# Designing a minibinder against an AbiEi family antitoxin domain

The target is a *Pseudomonas* protein containing an AbiEi family antitoxin domain, of the kind found in type IV toxin-antitoxin systems. The binder is a 91-residue minibinder.

Target sequence: MSKLPLKAKVVLCGKSPFDLESPEFNTETTDEALRAFGLEWVDADGDLGRIVFSIPERALLELCDGVSDASLVYEVDALMQGADTLRPQRVSMLLQHCTSIKAKRLFLALAERHKHAWLAHVSLDGVYLGKGKRCLVPGGHLNPTYQITLPADLDEHLG

Starting design: GVLRGWYNIGGRLTARAILVVPREYLDELRRMVPEEYLEERGDYVLIPAIVEFDPERKELRASAGDVSFLIVPERVDPERQEIIARLTRIN

Predicted structure:
Amino acid sequence: MSKLPLKAKVVLCGKSPFDLESPEFNTETTDEALRAFGLEWVDADGDLGRIVFSIPERALLELCDGVSDASLVYEVDALMQGADTLRPQRVSMLLQHCTSIKAKRLFLALAERHKHAWLAHVSLDGVYLGKGKRCLVPGGHLNPTYQITLPADLDEHLG
Amino acid sequence: GVLRGWYNIGGRLTARAILVVPREYLDELRRMVPEEYLEERGDYVLIPAIVEFDPERKELRASAGDVSFLIVPERVDPERQEIIARLTRIN
């Protein structure tokens, strides 16, 4: 017996941790204007029209901002592991405009742990990282550079 | 319209979403989706999901745990960041 399709509303979660000027995203927004905010687009055709998406540098910061538990840290860490070609000038600009201390510290701690070469070229000038230690997960190990606790078992989850 | 909140790490456009499904489907949902994914709110059930768009096939899919759905859009509301759709299980 085949089942009928479920009726649903799909609600996209699009919170932004950046204080960048956010233009109205519509059909008149130019590619250059989007790129200045770390955004690009693809034509999805049909009912979806245009989908605006974050470049990898912006996306990783957005994902770090969304971490609320250890399982989400494991996911973002796996994505950071593969992010060996991030553009440090883009990272620097986005860090300057990121208002989430958690996102910035987590992003930098994960990048450091994977020893990404681009990290050495990232500028922290004008980047506020807050004061004191941040405990992201209970029972974790402190990253001493960025003063944020990471899950102690990250290596076990890297597949 | 213009849908926001997507990212492309590893080749597919991905977004975090909530599936809002009428409560009348709850019994069916319990047979497919682990209980920890089902949050009952009034006349609706909320299901955290990952949505993926395949730009080559022009297909939109949702995953909640190990369960995947094809999303067939019927209406898009960019101001609310909502897609009115029908979901068909594909696994």

The starting design sits on the target largely by pairing strands. Binder strands 3 and 8 hydrogen-bond to the backbone of the target segment from Leu6 to Cys13, while strands 1 and 2 pair with target Val52 and Ser54. Binder Tyr7 and Ile9 rest against a helical patch that includes target Ala59, Leu60, Leu63 and Leu79.

All structures here are models, and each verdict on binding comes from computation, not experiment. Every mutant is built on the best design so far and compared with it.

## 1. R86E

Binder Arg86, in strand 8, lies against target Pro5. Reversing its charge leaves predicted binding about the same, and arginine stays. Glutamate keeps the Pro5 contact and adds a salt bridge to target Lys7, perhaps to little effect because water competes for both charges.

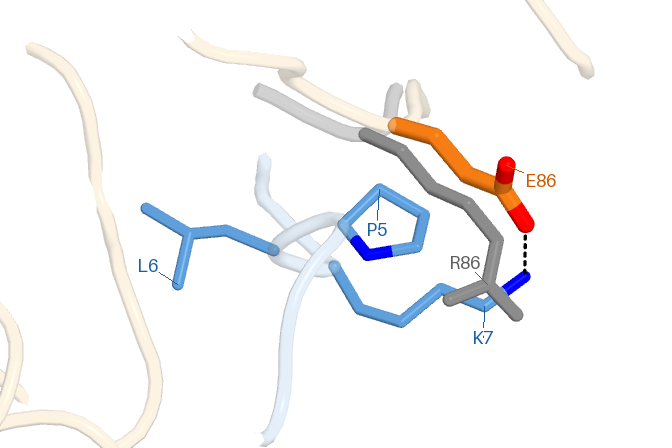
R86E near target Pro5, Leu6 and Lys7, with the old side chain gray, the new one orange and target residues blue. Each close-up shows one of several predicted models, with close polar atoms joined by dashes; some don't hold up in repeat predictions, and the text doesn't count them.

## 2. E82D

Binder Glu82, also in strand 8, touches target Lys9 and Val11 and forms a salt bridge with the lysine. Aspartate performs comparably in silico and is not kept. The shorter side chain touches both residues but loses the bridge, which apparently contributes little.

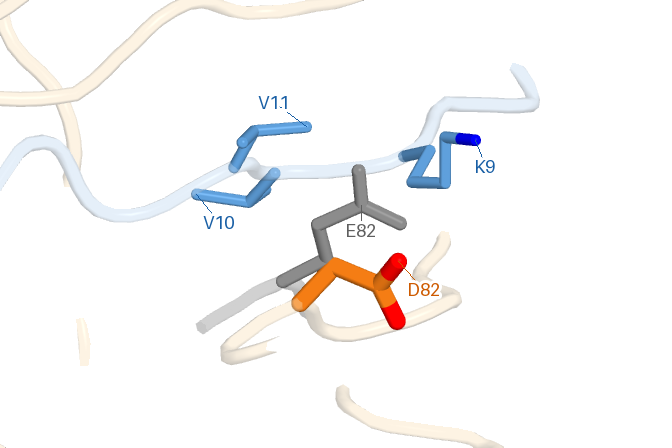
E82D with target Lys9, Val10 and Val11.

## 3. R16I

Binder Arg16, in strand 3, shares a backbone hydrogen bond with target Cys13. Isoleucine is expected neither to help nor to hurt, so the design is unchanged. The backbone bond survives, and arginine's charge seems dispensable.

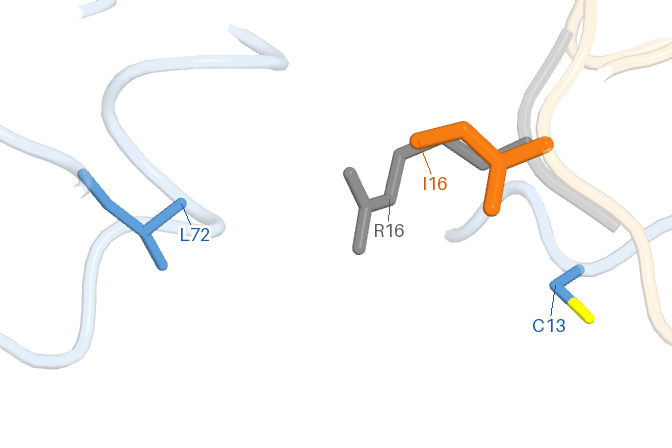
R16I with target Cys13 and Leu72.

## 4. A15M

Binder Ala15, in strand 3, only grazes target Leu12. The methionine mutant is predicted to bind more tightly and becomes the best design so far.

Met15 packs against target Leu12 and Cys13. Its long, flexible, nonpolar side chain probably covers surface that alanine cannot reach. Nearby contacts shift too: binder Trp6 leaves Leu12, and binder Phe53 trades target Leu48 for Val42.

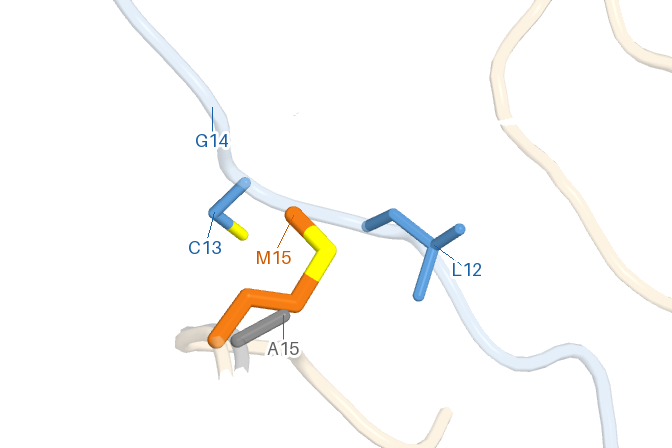
A15M with target Leu12, Cys13 and Gly14.

## 5. R4P

Binder Arg4, in strand 1, makes slight contact with target Val52. Proline is predicted to diminish binding sharply and is discarded.

Pro4 just brushes target Phe25. Binder Val2 and Leu3 lose, respectively, their packing and backbone bonding with target Val52, and binder Asn8 loses its backbone bond to target Ser54. Proline lacks an amide hydrogen and restricts the backbone, so it likely distorts the strand pairing.

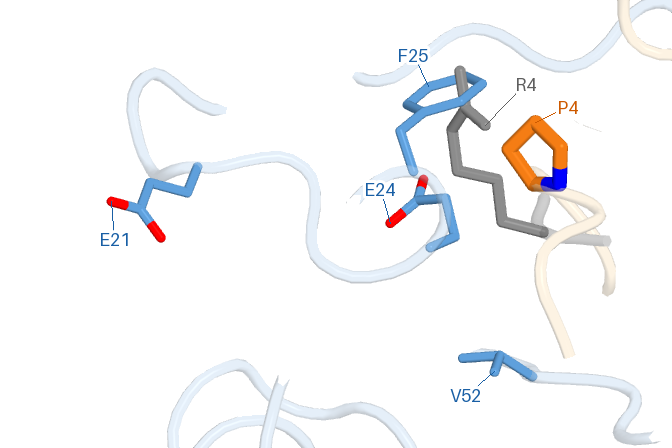
R4P with target Glu21, Glu24, Phe25 and Val52.

## 6. R16Y

Binder Arg16, backbone-bonded to target Cys13, now becomes tyrosine. This mutant comes out far behind in the prediction and is dropped.

The backbone bond remains and the ring reaches target Leu63, so the contacts do not explain the loss. Since isoleucine is tolerated, losing the charge is an unlikely cause; the rigid ring may fit poorly.

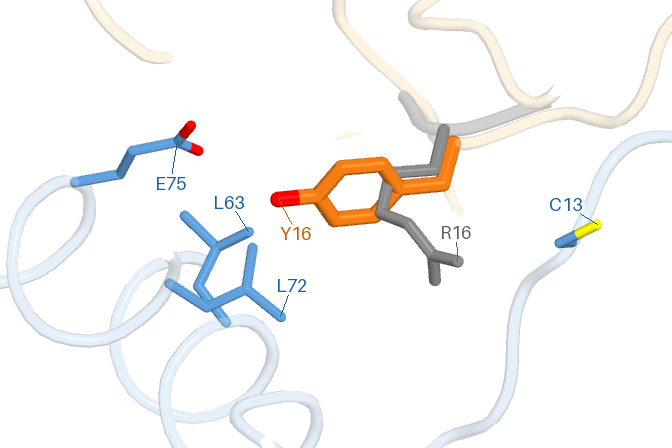
R16Y with target Cys13, Leu63, Leu72 and Glu75.

## 7. E28L

Binder Glu28, in helix 1, rests against target Leu4 in the best design so far. With leucine, computed binding holds steady, and glutamate is retained. Leu28 only skims target Leu4 and Leu6, probably burying too little surface to matter.

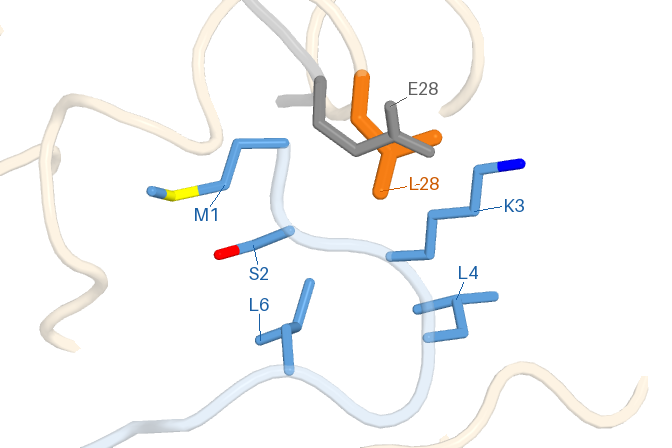
E28L with the target stretch from Met1 to Leu4, and Leu6.

## 8. W6F

Binder Trp6, in strand 2, packs against target Ile51 and Phe53, and its backbone bonds to target Ser54. Phenylalanine outperforms it in silico, and the best design so far now carries A15M/W6F.

Phe6 keeps these contacts and adds a backbone bond to target Val52. Binder Gly1 gains a backbone bond to target Arg50, while binder Leu3 and Val51 reach target Ile51 and Leu12, respectively. The smaller ring plausibly lets the strands settle closer while still covering the hydrophobic surface.

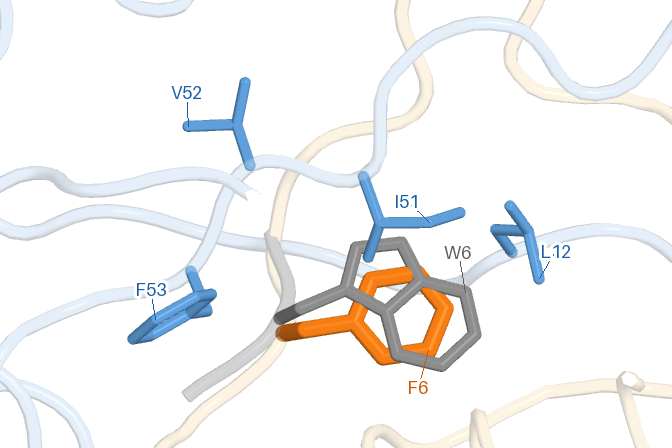
W6F with target Leu12, Ile51, Val52 and Phe53.

## 9. F53Y

Binder Phe53, in strand 5, contacts target Val42, Ala44 and Ile51. Tyrosine draws level in the prediction and is not adopted. Its ring covers the same residues, so the hydroxyl seems tolerated but unrewarded. Binder Lys58 loses its hydrogen bond to the backbone of target Asp43, at no evident cost.

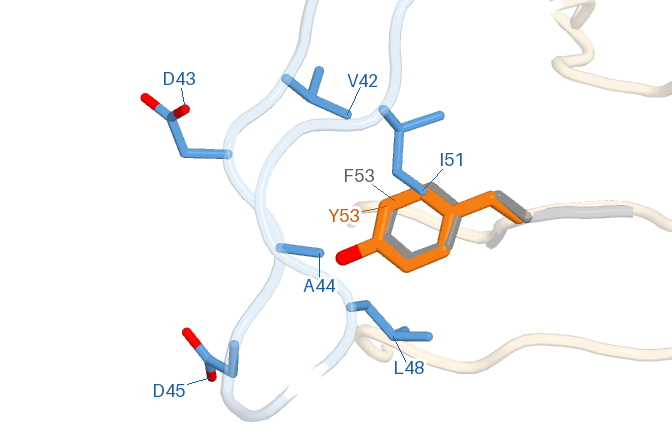
F53Y with target Val42, Asp43, Ala44, Asp45, Leu48 and Ile51.

## 10. N8V

Binder Asn8, in strand 2, touches target Phe53 and shares a backbone bond with target Ser54. The valine mutant is predicted to bind much more weakly, so asparagine stays.

Val8 still touches Phe53, but the Ser54 bond disappears, as do the bond from binder Gly1 to target Arg50 and the packing of binder Ile9 on target Ala59. Branching close to the backbone may disfavor the local conformation this pairing needs.

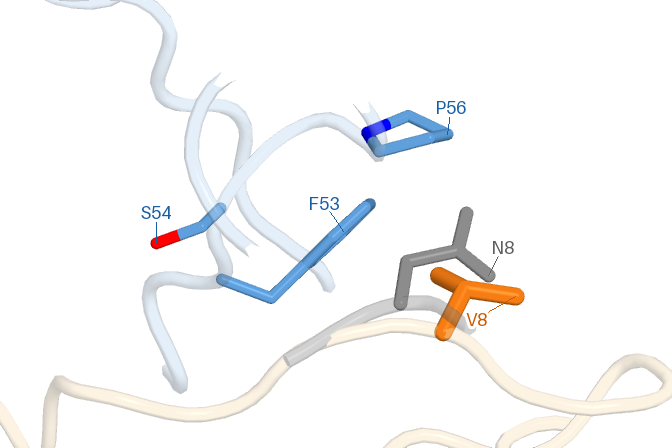
N8V with target Phe53, Ser54 and Pro56.

## 11. E82D

Binder Glu82, still touching target Val11 and salt-bridged to target Lys9, is shortened again, now alongside Met15 and Phe6. Predicted binding is essentially unchanged, and glutamate remains. Aspartate again keeps the packing without the bridge, reinforcing the inference that this charge pair is optional.

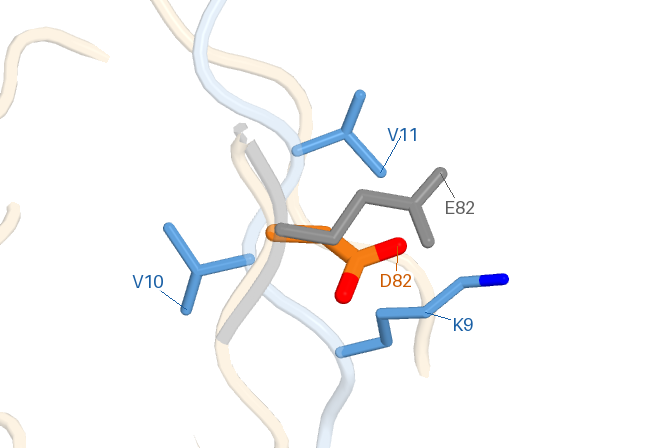
E82D with target Lys9, Val10 and Val11.

## 12. R31V

Binder Arg31, in helix 1, has only a glancing contact with target Met1. Valine makes no real difference in silico and is set aside. It has no persistent target contact, suggesting that this position is peripheral.

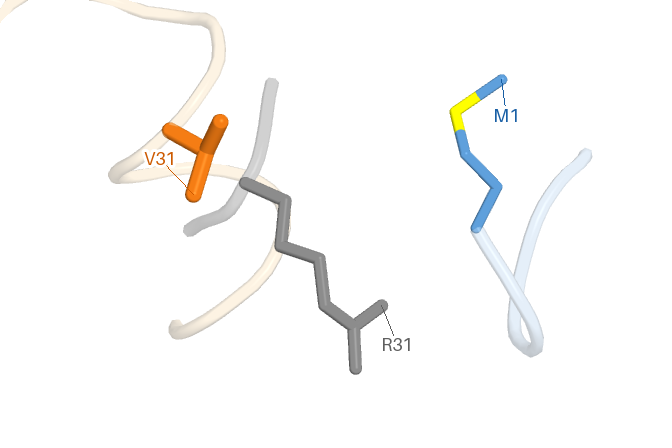
R31V with target Met1.

## 13. L13A

Binder Leu13, in strand 3, leans on target Phe53. Truncation to alanine is expected to hurt badly, and leucine is kept.

Ala13 has no lasting contact with the target. The backbone bonds from binder Gly1 and Leu3 to target Arg50, and from binder Phe6 to target Val52, also vanish. Leucine probably completes a hydrophobic cluster that holds the neighboring strands in place.

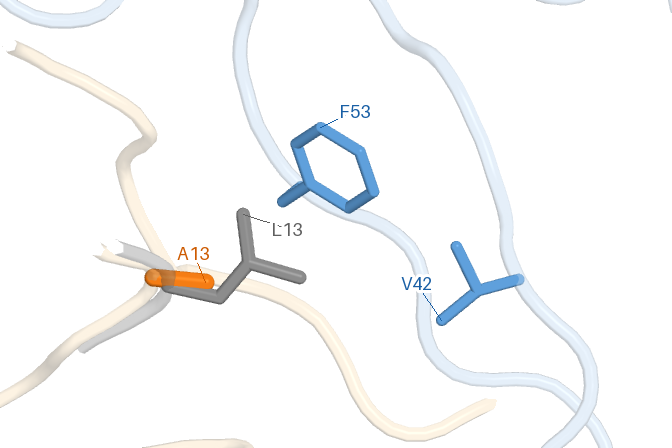
L13A with target Val42 and Phe53.

## 14. I18L

Binder Ile18, in strand 3, pairs through its backbone with target Val11. Leucine matches it in the prediction and is not carried forward. The backbone bond persists, so either isomer seems to serve. A new salt bridge between binder Arg16 and target Glu75 accompanies the substitution, while binder Val51 leaves target Leu12.

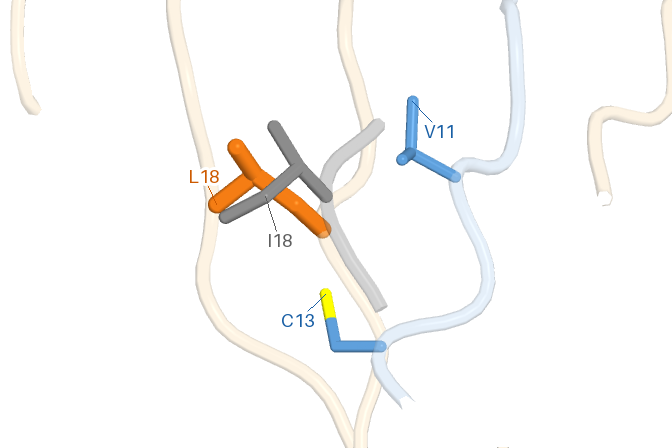
I18L with target Val11 and Cys13.

## 15. L19V

Binder Leu19, in strand 3, packs against target Val10. Valine leaves modelled affinity roughly where it was, and leucine stays. Val19 only lightly touches target Ala8, Lys9 and Val10, so close packing here appears inessential.

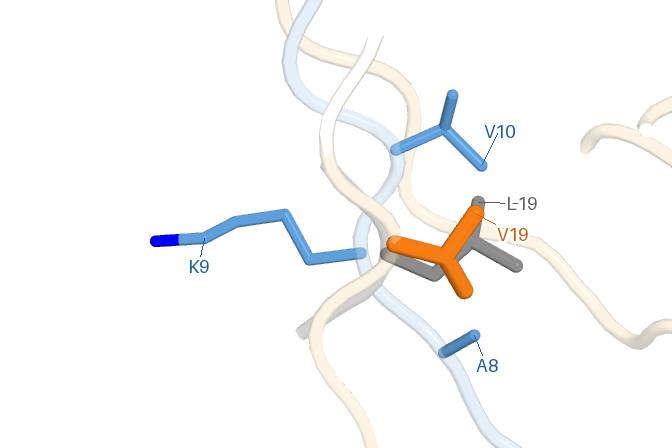
L19V with target Ala8, Lys9 and Val10.

## 16. M32I

Binder Met32, in helix 1, just reaches target Leu6. The isoleucine mutant is predicted to bind about equally well and is not taken up. Ile32 loses steady contact with the target, but there was probably little to lose.

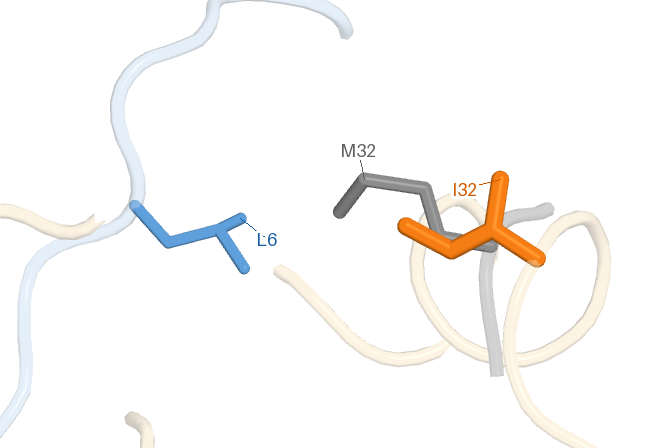
M32I with target Leu6.

## The final design

The best design overall is A15M/W6F. It is predicted to bind much more tightly than the starting design, and its interface is modelled with confidence.

Final design: GVLRGFYNIGGRLTMRAILVVPREYLDELRRMVPEEYLEERGDYVLIPAIVEFDPERKELRASAGDVSFLIVPERVDPERQEIIARLTRIN

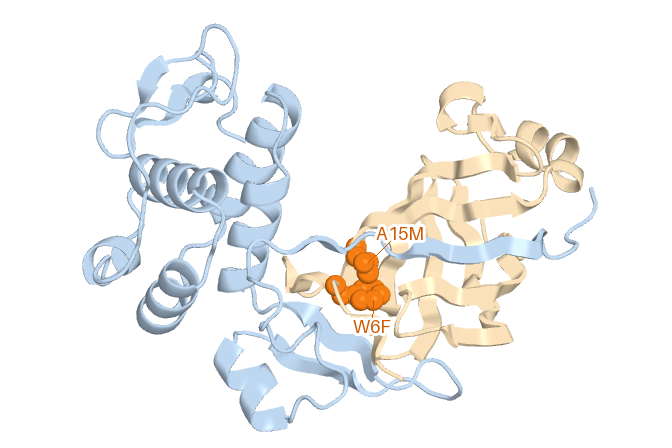
The final complex, with the target pale blue, the binder pale orange and the side chains that differ from the start shown as orange spheres.

## What this target wants from a binder

The predictions favor a binder that pairs backbones with two target segments, Leu6 to Cys13 and Arg50 to Ser54, and covers the hydrophobic side chains around them. At binder position 15, they favor the nonpolar reach of methionine toward target Leu12 and Cys13. At position 6, they prefer phenylalanine to the bulkier tryptophan against target Ile51 and Phe53. Position 13 appears to need leucine's bulk against target Phe53, and position 8 does best with asparagine of the two residues tried, keeping its backbone bond to target Ser54.

Either phenylalanine or tyrosine suits binder position 53. Binder Tyr7 and Ile9 cover the target's helical patch, though neither is tested by substitution. The salt bridges at positions 82 and 86 and the substitutions in helix 1 make little predicted difference.

The predictions argue against proline at binder position 4, valine at 8, alanine at 13 and tyrosine at 16. The first three all cost backbone bonds to the target's Arg50 to Ser54 strand, which makes that pairing the feature to protect.